Side-chain substitutions in a nanobody against the chaperone Tir

The starting design is a 119-residue nanobody (VHH) that sits against a helical stretch, a loop and neighbouring strands of its target, the molecular chaperone Tir from Aureispira. All structures and outcomes described here are computed predictions, plausible but untested by experiment.

Target, possibly a single domain: MLNYFEKVKSYLLDLGHEIVSEDAGEGMLLITDESKGLMNTMLDCEGEILVIEQHIINLDANQTEAYKRLLQINREVVHGAFVLNEDATKLLFRDTLQLSNLDSNELEGSLNALTIALVENTDELLGWAAKEPVA

Starting design: DVQLVESGGGLVQAGGSLRLSCAASGFTFSGYAMYWGRQAPGKGREWVSGITGDGDITAYASSVKGRFTISRDNAKNTLYLQMNNLKPEDTALYYCARLDFKGVLSAYWGQGTQVTVSS

Modelled complex:
């Protein structure tokens, strides 16, 4: 049966996360928890691997100084890493976990690492992101 | 209107303690992560400590870890920074900020409260 999808969904609900969409056929879930910076966080069951991914900011092209700094920040991240999409126009945060023997503590740890990465690196991320006017 | 008003700064001798407060209004306080930053004269801004909306996760710059404690009281719409074992290098304008993840990442800053640590 579809054990991995239902397992991940059960853990997300036990952790109190809001599921904003799901596609059991594709093995995908989206969650949101704005208070923790989880915004449309994708959880995708791909065979034996759970992919956890979130779009963080849009980037202007050719921000090589940001790329160096992000690699340095990744050394301090416990789970996952900041990554770029194919054309380097988006900064993502991405982690992968083994689905076999996954427990809720490992899932919680991966999601918490995303939150911590955002909170700890706020000022630098703001400096690289497209800005909205401050109210 | 969003407002963040810091208080609790002042002059203190090295080794002393201060507790900063940040009173928030004009938004649903518990729905937002918050952080404290500081800026010493002639220097750039330095991130100090952050906290999630529900308070579950806190984080600290290495320079203050073990000495500073961030907390929040969502019933009072107030963010706190307890600063212990203060050092002259902690001298700065301290400000609180609301972190907004909707759409483009953004933040809203208060005006700050001055902390001066004498040797």
């Amino acid at each position: 049966m579809l054990n991995y999808f239902e397992k991940v969904k059960s853990y997300l609900l036990d952790l109190g996360h809001e599921i904003v969409s799901e596609d059991a056929g594709e093995g995908m879930l989206l969650i949101t928890d704005e208070s923790k910076g989880l915004m449309n966080t994708m959880l995708d069951c791909e065979g034996e691997i759970l992919v956890i991914e979130q779009h963080i900011i849009n980037l202007d092209a050719n921000q090589t100084e940001a790329y160096k700094r992000l690699l340095q920040i990744n050394r301090e991240v416990v789970h996952g890493a900041f990554v770029l999409n194919e054309d380097a126009t988006k900064l993502l945060f991405r982690d992968t976990l083994q689905l076999s023997n996954l427990d809720s503590n490992e899932l919680e740890g991966s999601l918490n690492a995303l939150t911590i990465a955002l909170v700890e690196n706020t000022d630098e991320l703001l400096g690289w992101a497209a800005k909205e006017p401050v109210a | 209107d969003v407002q963040l008003v810091e208080s609790g700064g002042g002059l203190v001798q090295a080794g002393g303690s201060l507790r900063l407060s940040c009173a928030a209004s004009g938004f649903t306080f518990s729905g937002y992560a918050m952080y404290w930053g500081r800026q010493a004269p002639g220097k750039g801004r330095e991130w100090v400590s952050g906290i999630t909306g529900d308070g579950d996760i806190t984080a600290y710059a290495s320079s203050v870890k073990g000495r500073f404690t961030i907390s929040r009281d969502n019933a009072k719409n107030t963010l706190y920074l307890q600063m212990n074992n203060l050092k002259p290098e902690d001298t700065a304008l301290y400000y609180c900020a609301r972190l907004d993840f909707k759409g483009v990442l953004s933040a809203y800053w208060g005006q700050g409260t001055q902390v001066t640590v004498s040797s």

Numbering runs sequentially along each chain and follows no antibody scheme. The binder's Tyr35, Trp47, Ile57, Ala59 and Leu99 lie along the target's helical surface from Thr115 to Asp123. In CDR2, Gly53 makes a backbone hydrogen bond with target Ser35, while Asp54 and Asp56 form salt bridges with target Lys36. In CDR3, Phe101 and Leu105 cover largely nonpolar patches. This design is the first running best.

1. In this variant, glutamine in place of the binder's Thr52 is predicted to render the binder far less sticky toward the target. Threonine rests against target Lys36, whereas the glutamine variant cannot be placed reliably. A longer polar side chain may fit poorly here, but there are no new contacts to check that against.

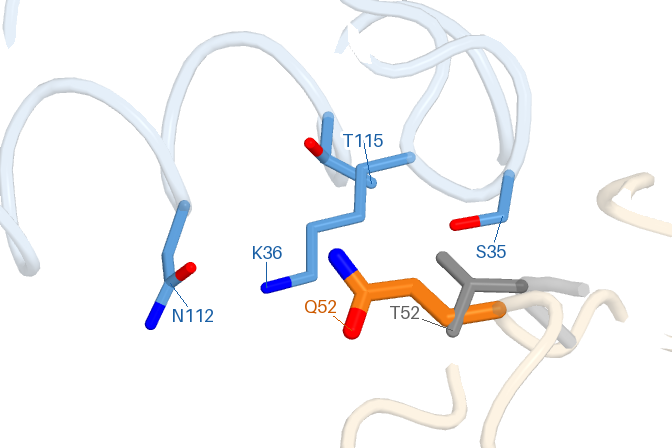
Glutamine (orange) in place of Thr52 (gray), with target Ser35, Lys36, Asn112 and Thr115 in blue. The close-ups each come from a single predicted structure, whose polar contacts are dashed; only those that persist from model to model count as bonds in the text.

2. As for lysine in place of Phe101, the binder is expected to end up binding far worse. The phenyl ring lies against target Gly37, Met39 and Leu118, and with lysine no dependable binding arrangement emerges. Burying a charge in this nonpolar patch is probably costly.

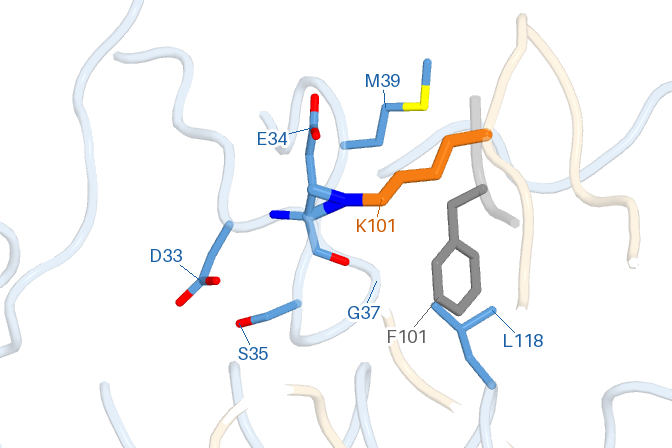
Lysine in place of Phe101, near target Glu34, Gly37, Met39 and Leu118.

3. Substituting histidine in place of the binder's Gly53 sharply reduces predicted affinity. Glycine bonds backbone to backbone with target Ser35, a close approach that may leave little room for a ring. The variant's position on the target is too uncertain to confirm this.

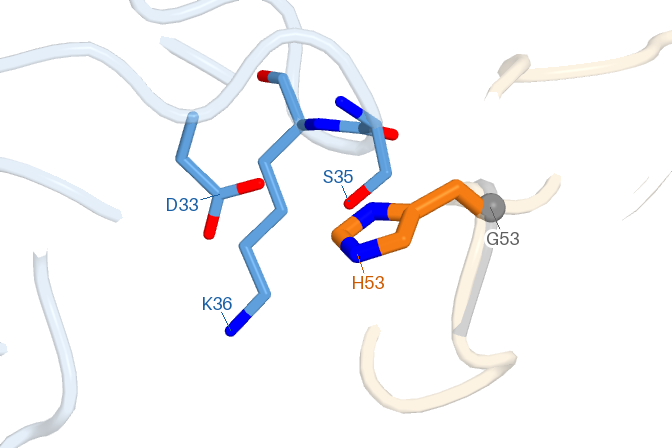
Histidine in place of Gly53, laid onto the earlier design's pose beside target Asp33, Ser35 and Lys36.

4. Alanine in place of Gly31 renders the modelled binder about as sticky as before. Both residues only graze target Glu34 and Ser35, so the added methyl group appears to have little to gain or disturb. Glycine stays.

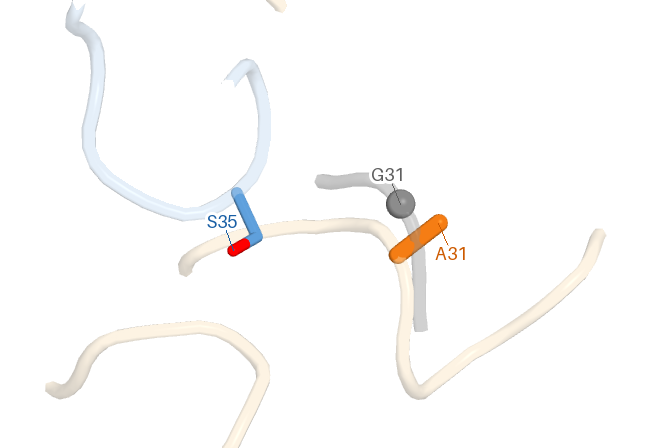
Alanine in place of Gly31, beside target Ser35.

5. As for isoleucine in place of Ala33, the binder is predicted to bind far better. Alanine in this CDR1 position scarcely reaches target Ser35, while isoleucine meets both Lys36 in the target's loop and Val119 in its helix, plausibly filling a gap between them. Binder Tyr32 and the Phe101 backbone also engage target Glu34, though binder Tyr35 loses its hydrogen bond to target Asp123. This variant becomes the running best.

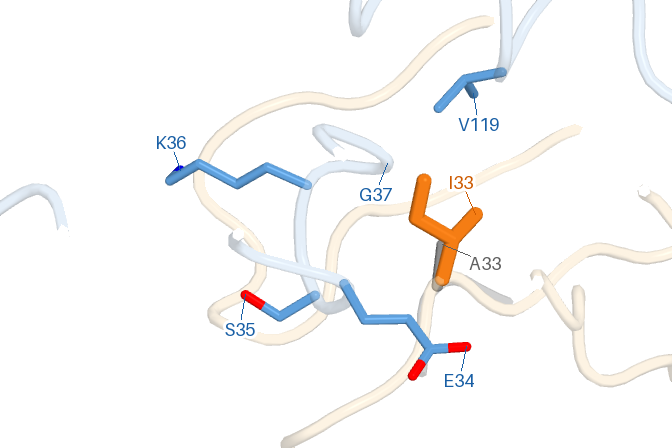
Isoleucine in place of Ala33, with target Glu34, Ser35, Lys36 and Val119.

6. Histidine in place of the binder's Thr52, with tyrosine in place of Ala107, greatly reduces computed affinity. Both old residues make only glancing contact in the running best. Histidine meets target Lys36, Thr115 and Val119 and bonds to the Thr115 backbone, while tyrosine lies on target Thr122 and Leu126. However, binder Ile57 leaves target Thr115, and binder Leu105 leaves target Leu125. The added bulk may disrupt existing packing, though neither substitution can be blamed alone.

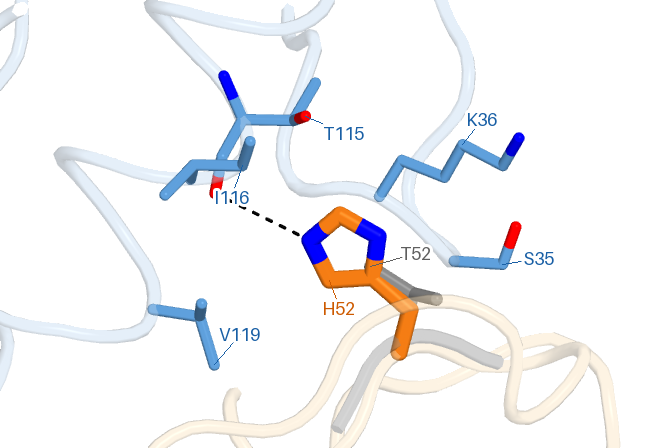
Histidine in place of Thr52, among target Lys36, Thr115, Ile116 and Val119.

7. Isoleucine in place of Thr52 is expected to leave the binder roughly as sticky as it was. It gains packing against target Lys36, and binder Tyr35 recovers its bond to target Asp123. In exchange, binder Asp54 loses its salt bridge, and binder Ile57 and Leu105 lose some packing. The changes seem to cancel, and threonine is kept.

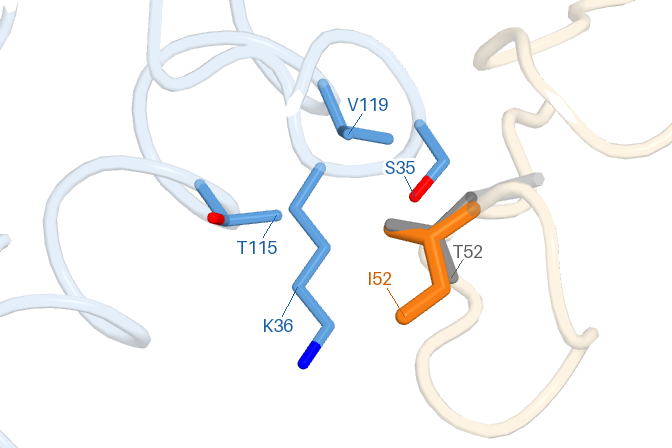
Isoleucine in place of Thr52, near target Ser35, Lys36, Thr115 and Val119.

8. With isoleucine in place of Thr52 and histidine in place of Gly53, the binder ends up binding worse in the prediction. Isoleucine makes little contact, while histidine presses on target Ser35 and Lys36 and bonds to the Ser35 backbone. Glycine's backbone-to-backbone bond is gone, as is the salt bridge from binder Asp54. Since isoleucine alone is neutral, histidine is the likelier cause.

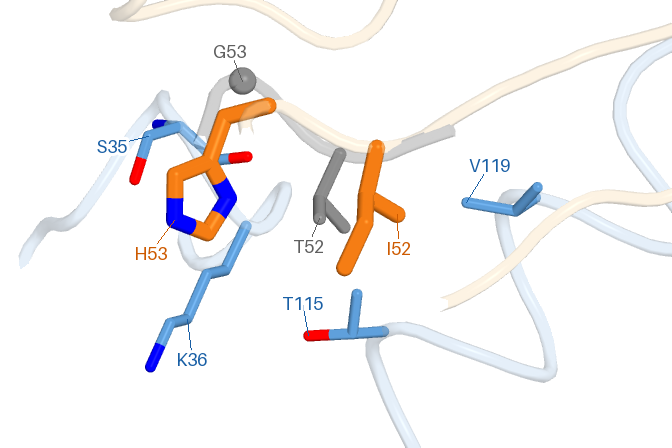
Histidine in place of Gly53 and isoleucine in place of Thr52, with target Ser35, Lys36, Thr115 and Val119.

9. Glutamate in place of the binder's Gly31, with proline in place of Gly50, reduces modelled affinity. Glutamate keeps the backbone bond that Gly31 now makes with target Ser35. Proline turns a faint contact with target Val119 into packing, but binder Leu105 comes away from target Ile57. These contacts do not reveal which substitution is responsible.

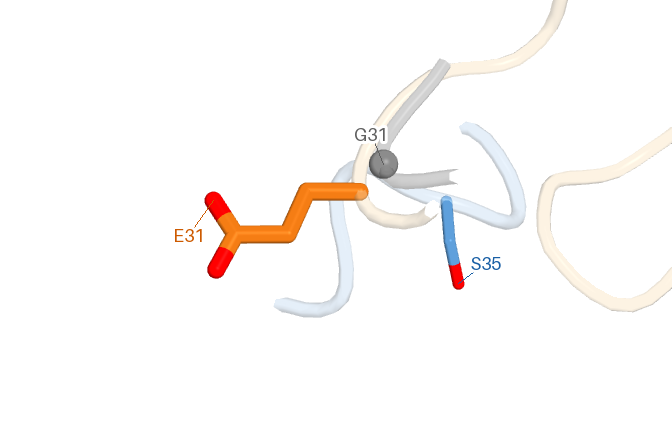
Glutamate in place of Gly31, beside target Ser35.

10. Valine in place of Leu99 is predicted to render the binder stickier. Leucine only skims target Glu34, Thr122 and Leu126 in the running best, whereas valine settles against Thr122. Binder Lys102 gains packing with target Glu34 and Met39, and binder Ala107 with target Leu126, suggesting that the shorter side chain lets CDR3 sit closer. Valine is carried forward.

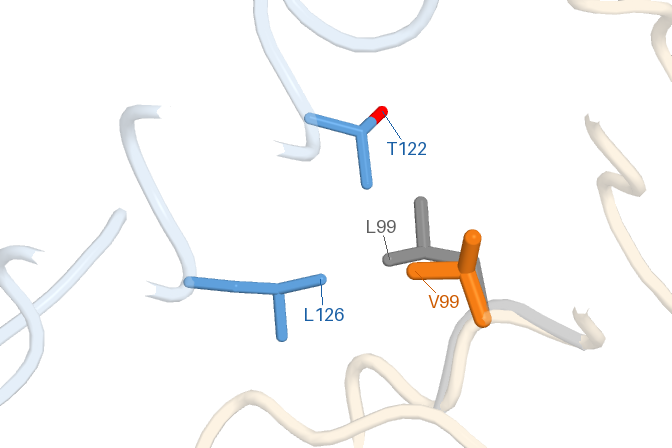
Valine in place of Leu99, with target Thr122 and Leu126.

11. As for leucine in place of Phe101 and glycine in place of Val104, the binder is expected to bind better. Leucine preserves the packing against target Glu34, Gly37, Met39 and Leu118, along with the backbone bond to Glu34. Glycine gives up valine's contacts with target Lys131, Glu132 and Pro133, and binder Lys102 loses its salt bridge to target Glu34. The contacts do not explain the gain, and neither substitution can take sole credit. Both join the running best.

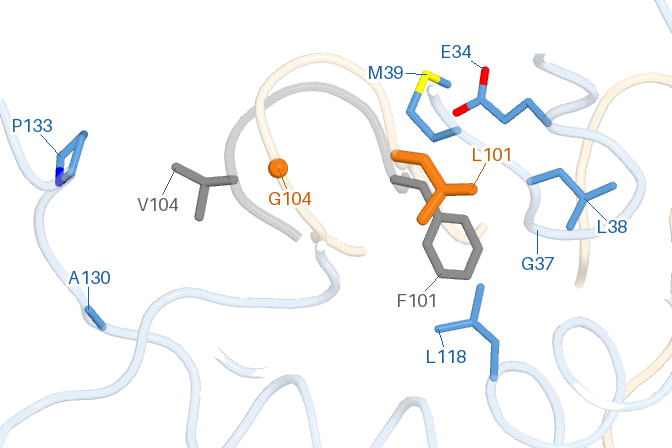
Leucine in place of Phe101 and glycine in place of Val104, with target Glu34, Met39, Leu118 and Pro133.

12. Substituting alanine in place of the binder's Ile33 lowers predicted affinity. Packing against target Lys36 and Val119 gives way to marginal contacts, and a new hydrogen bond from binder Tyr95 to target Asp123 apparently cannot compensate. Like variant 5, this argues for a larger nonpolar side chain here.

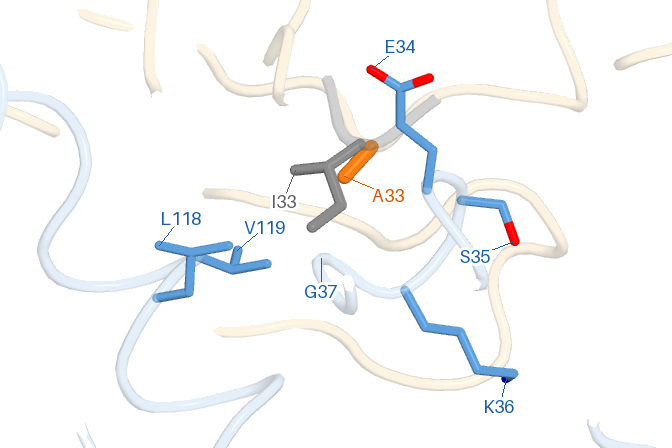
Alanine in place of Ile33, near target Glu34, Ser35, Lys36 and Val119.

13. Lysine in place of both Gly50 and Ser106 renders the modelled binder far less sticky. Unlike glycine, Lys50 packs against target Val119 and Thr122, bonds to the Val119 backbone and forms a salt bridge with target Asp123. Binder position 106 still only brushes target Leu126. Meanwhile binder Ile33 loses its packing and Tyr35 its hydrogen bond. Lys50 may crowd out these neighbours, although it is not tested alone.

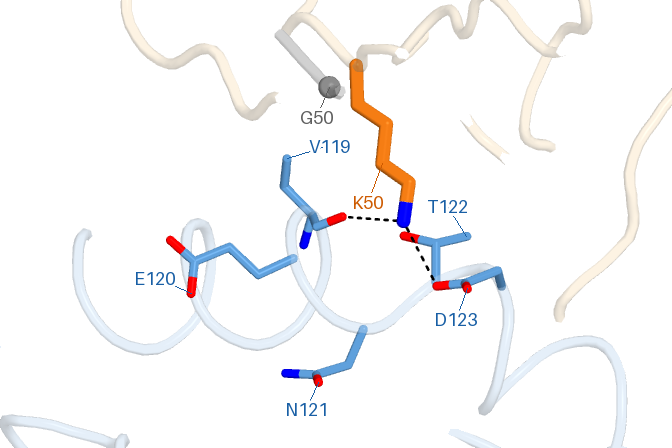
Lysine in place of Gly50, along target Val119, Glu120, Thr122 and Asp123.

14. As for serine in place of Lys102, the binder is predicted to bind about as well as before. Having lost its salt bridge in variant 11, lysine hardly touches target Glu34 and Met39, and serine behaves likewise. The charge seems dispensable here, and the running best is unchanged.

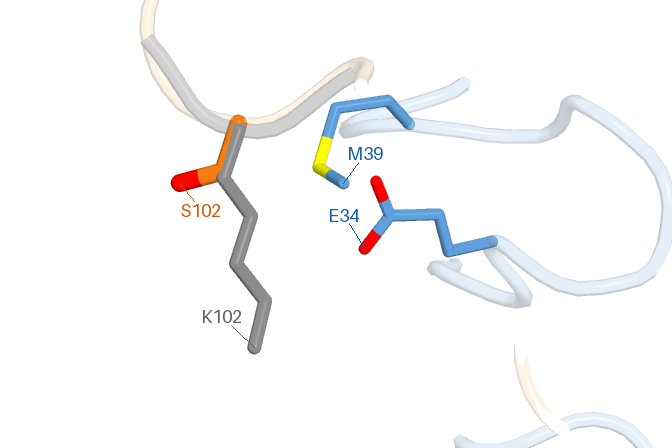
Serine in place of Lys102, near target Glu34 and Met39.

15. The substitution of alanine in place of the binder's Ile51 is essentially neutral for computed affinity. Either residue makes only slight contact with target Val119, so trimming this side chain probably removes little from the interface. Isoleucine stays.

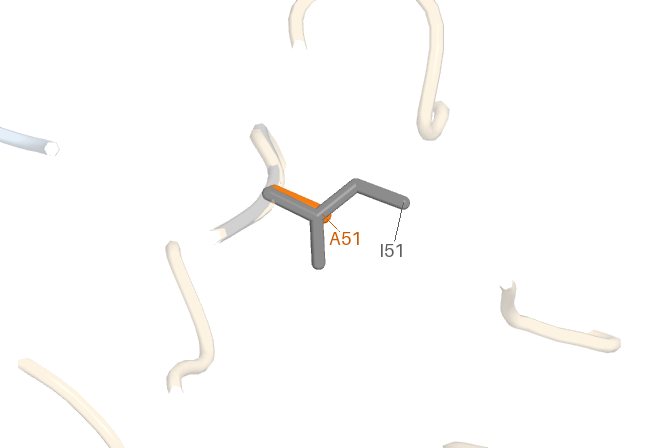
Alanine in place of Ile51, with no target residue close enough to be drawn.

16. Serine in place of Gly53 is expected to render the binder far less sticky. It keeps the backbone bond with target Ser35 and adds packing and a further hydrogen bond there. However, binder Trp47 loses its hold on target Val119, and binder Tyr35 its bond to target Asp123. Even a small side chain at the target's loop may shift the binder on the helix.

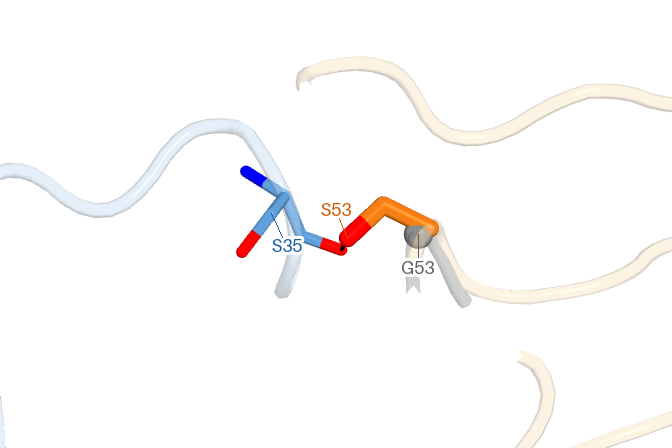
Serine in place of Gly53, beside target Ser35.

17. With serine in place of Asp56 and lysine in place of Leu101, the binder ends up binding far worse in the prediction. Serine trades the salt bridge with target Lys36 for a hydrogen bond. Lysine retains the backbone bond to target Glu34, but its packing shrinks to target Met39. Variant 2 suggests that lysine contributes to the drop, though the lost salt bridge may also matter.

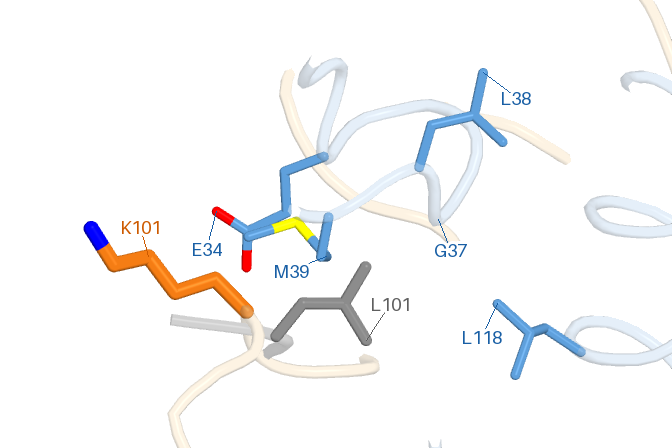
Lysine in place of Leu101, with target Glu34, Gly37, Met39 and Leu118.

18. Substituting leucine in place of the binder's Gly53 greatly reduces predicted affinity. Where glycine pairs with the backbone of target Ser35, leucine yields no trustworthy placement of the binder. Together with histidine and serine, it suggests a need for glycine's small size or backbone flexibility.

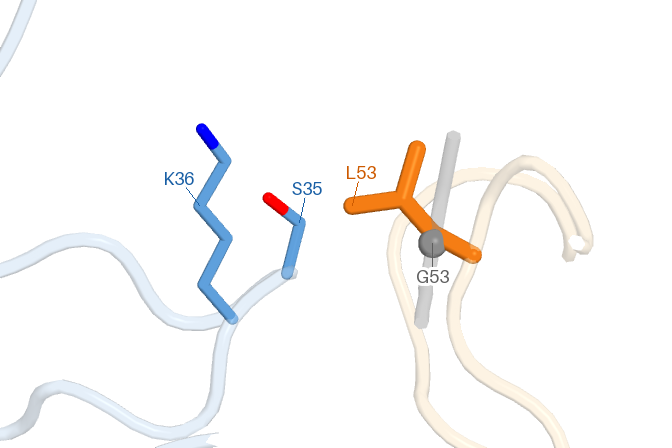
Leucine in place of Gly53, near target Ser35 and Lys36.

The best design overall is variant 11, which is predicted to bind far better than the start and has a confidently modelled interface. It carries isoleucine in place of Ala33, valine in place of Leu99, leucine in place of Phe101 and glycine in place of Val104.

Final design: DVQLVESGGGLVQAGGSLRLSCAASGFTFSGYIMYWGRQAPGKGREWVSGITGDGDITAYASSVKGRFTISRDNAKNTLYLQMNNLKPEDTALYYCARVDLKGGLSAYWGQGTQVTVSS

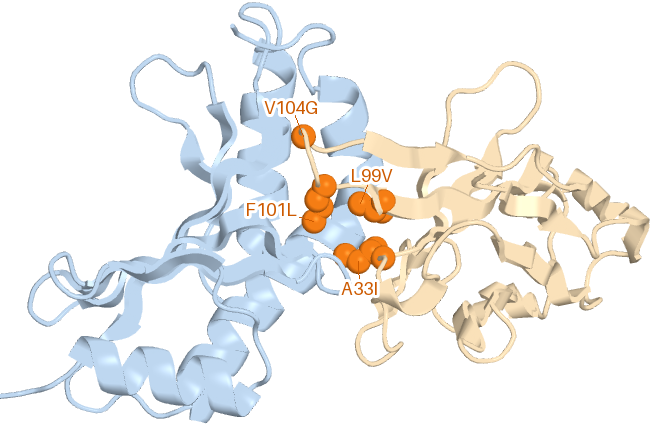
The final complex, with the target pale blue, the binder pale orange and side chains that differ from the start as orange spheres.

Against this target, the predictions favor nonpolar side chains of well-matched size: Ile33 spanning target Lys36 and Val119, a compact Val99 against target Thr122, and leucine or phenylalanine at 101 over target Met39 and Leu118. Leucine's advantage is seen only together with Gly104. Around these, the favored binder keeps Tyr35, Trp47 and Ile57 on the target's helical surface, Leu105 on target Leu125 and Leu126, and the acidic Asp54 and Asp56 beside target Lys36.

The predictions also favor glycine at binder position 53 and a short, branched threonine or isoleucine at 52, while positions 31, 51 and 102 tolerate a small replacement. They disfavor lysine at 101 and, on the evidence of paired substitutions only, replacing Gly50. Added bulk that makes new contacts while displacing existing ones generally brings no predicted gain.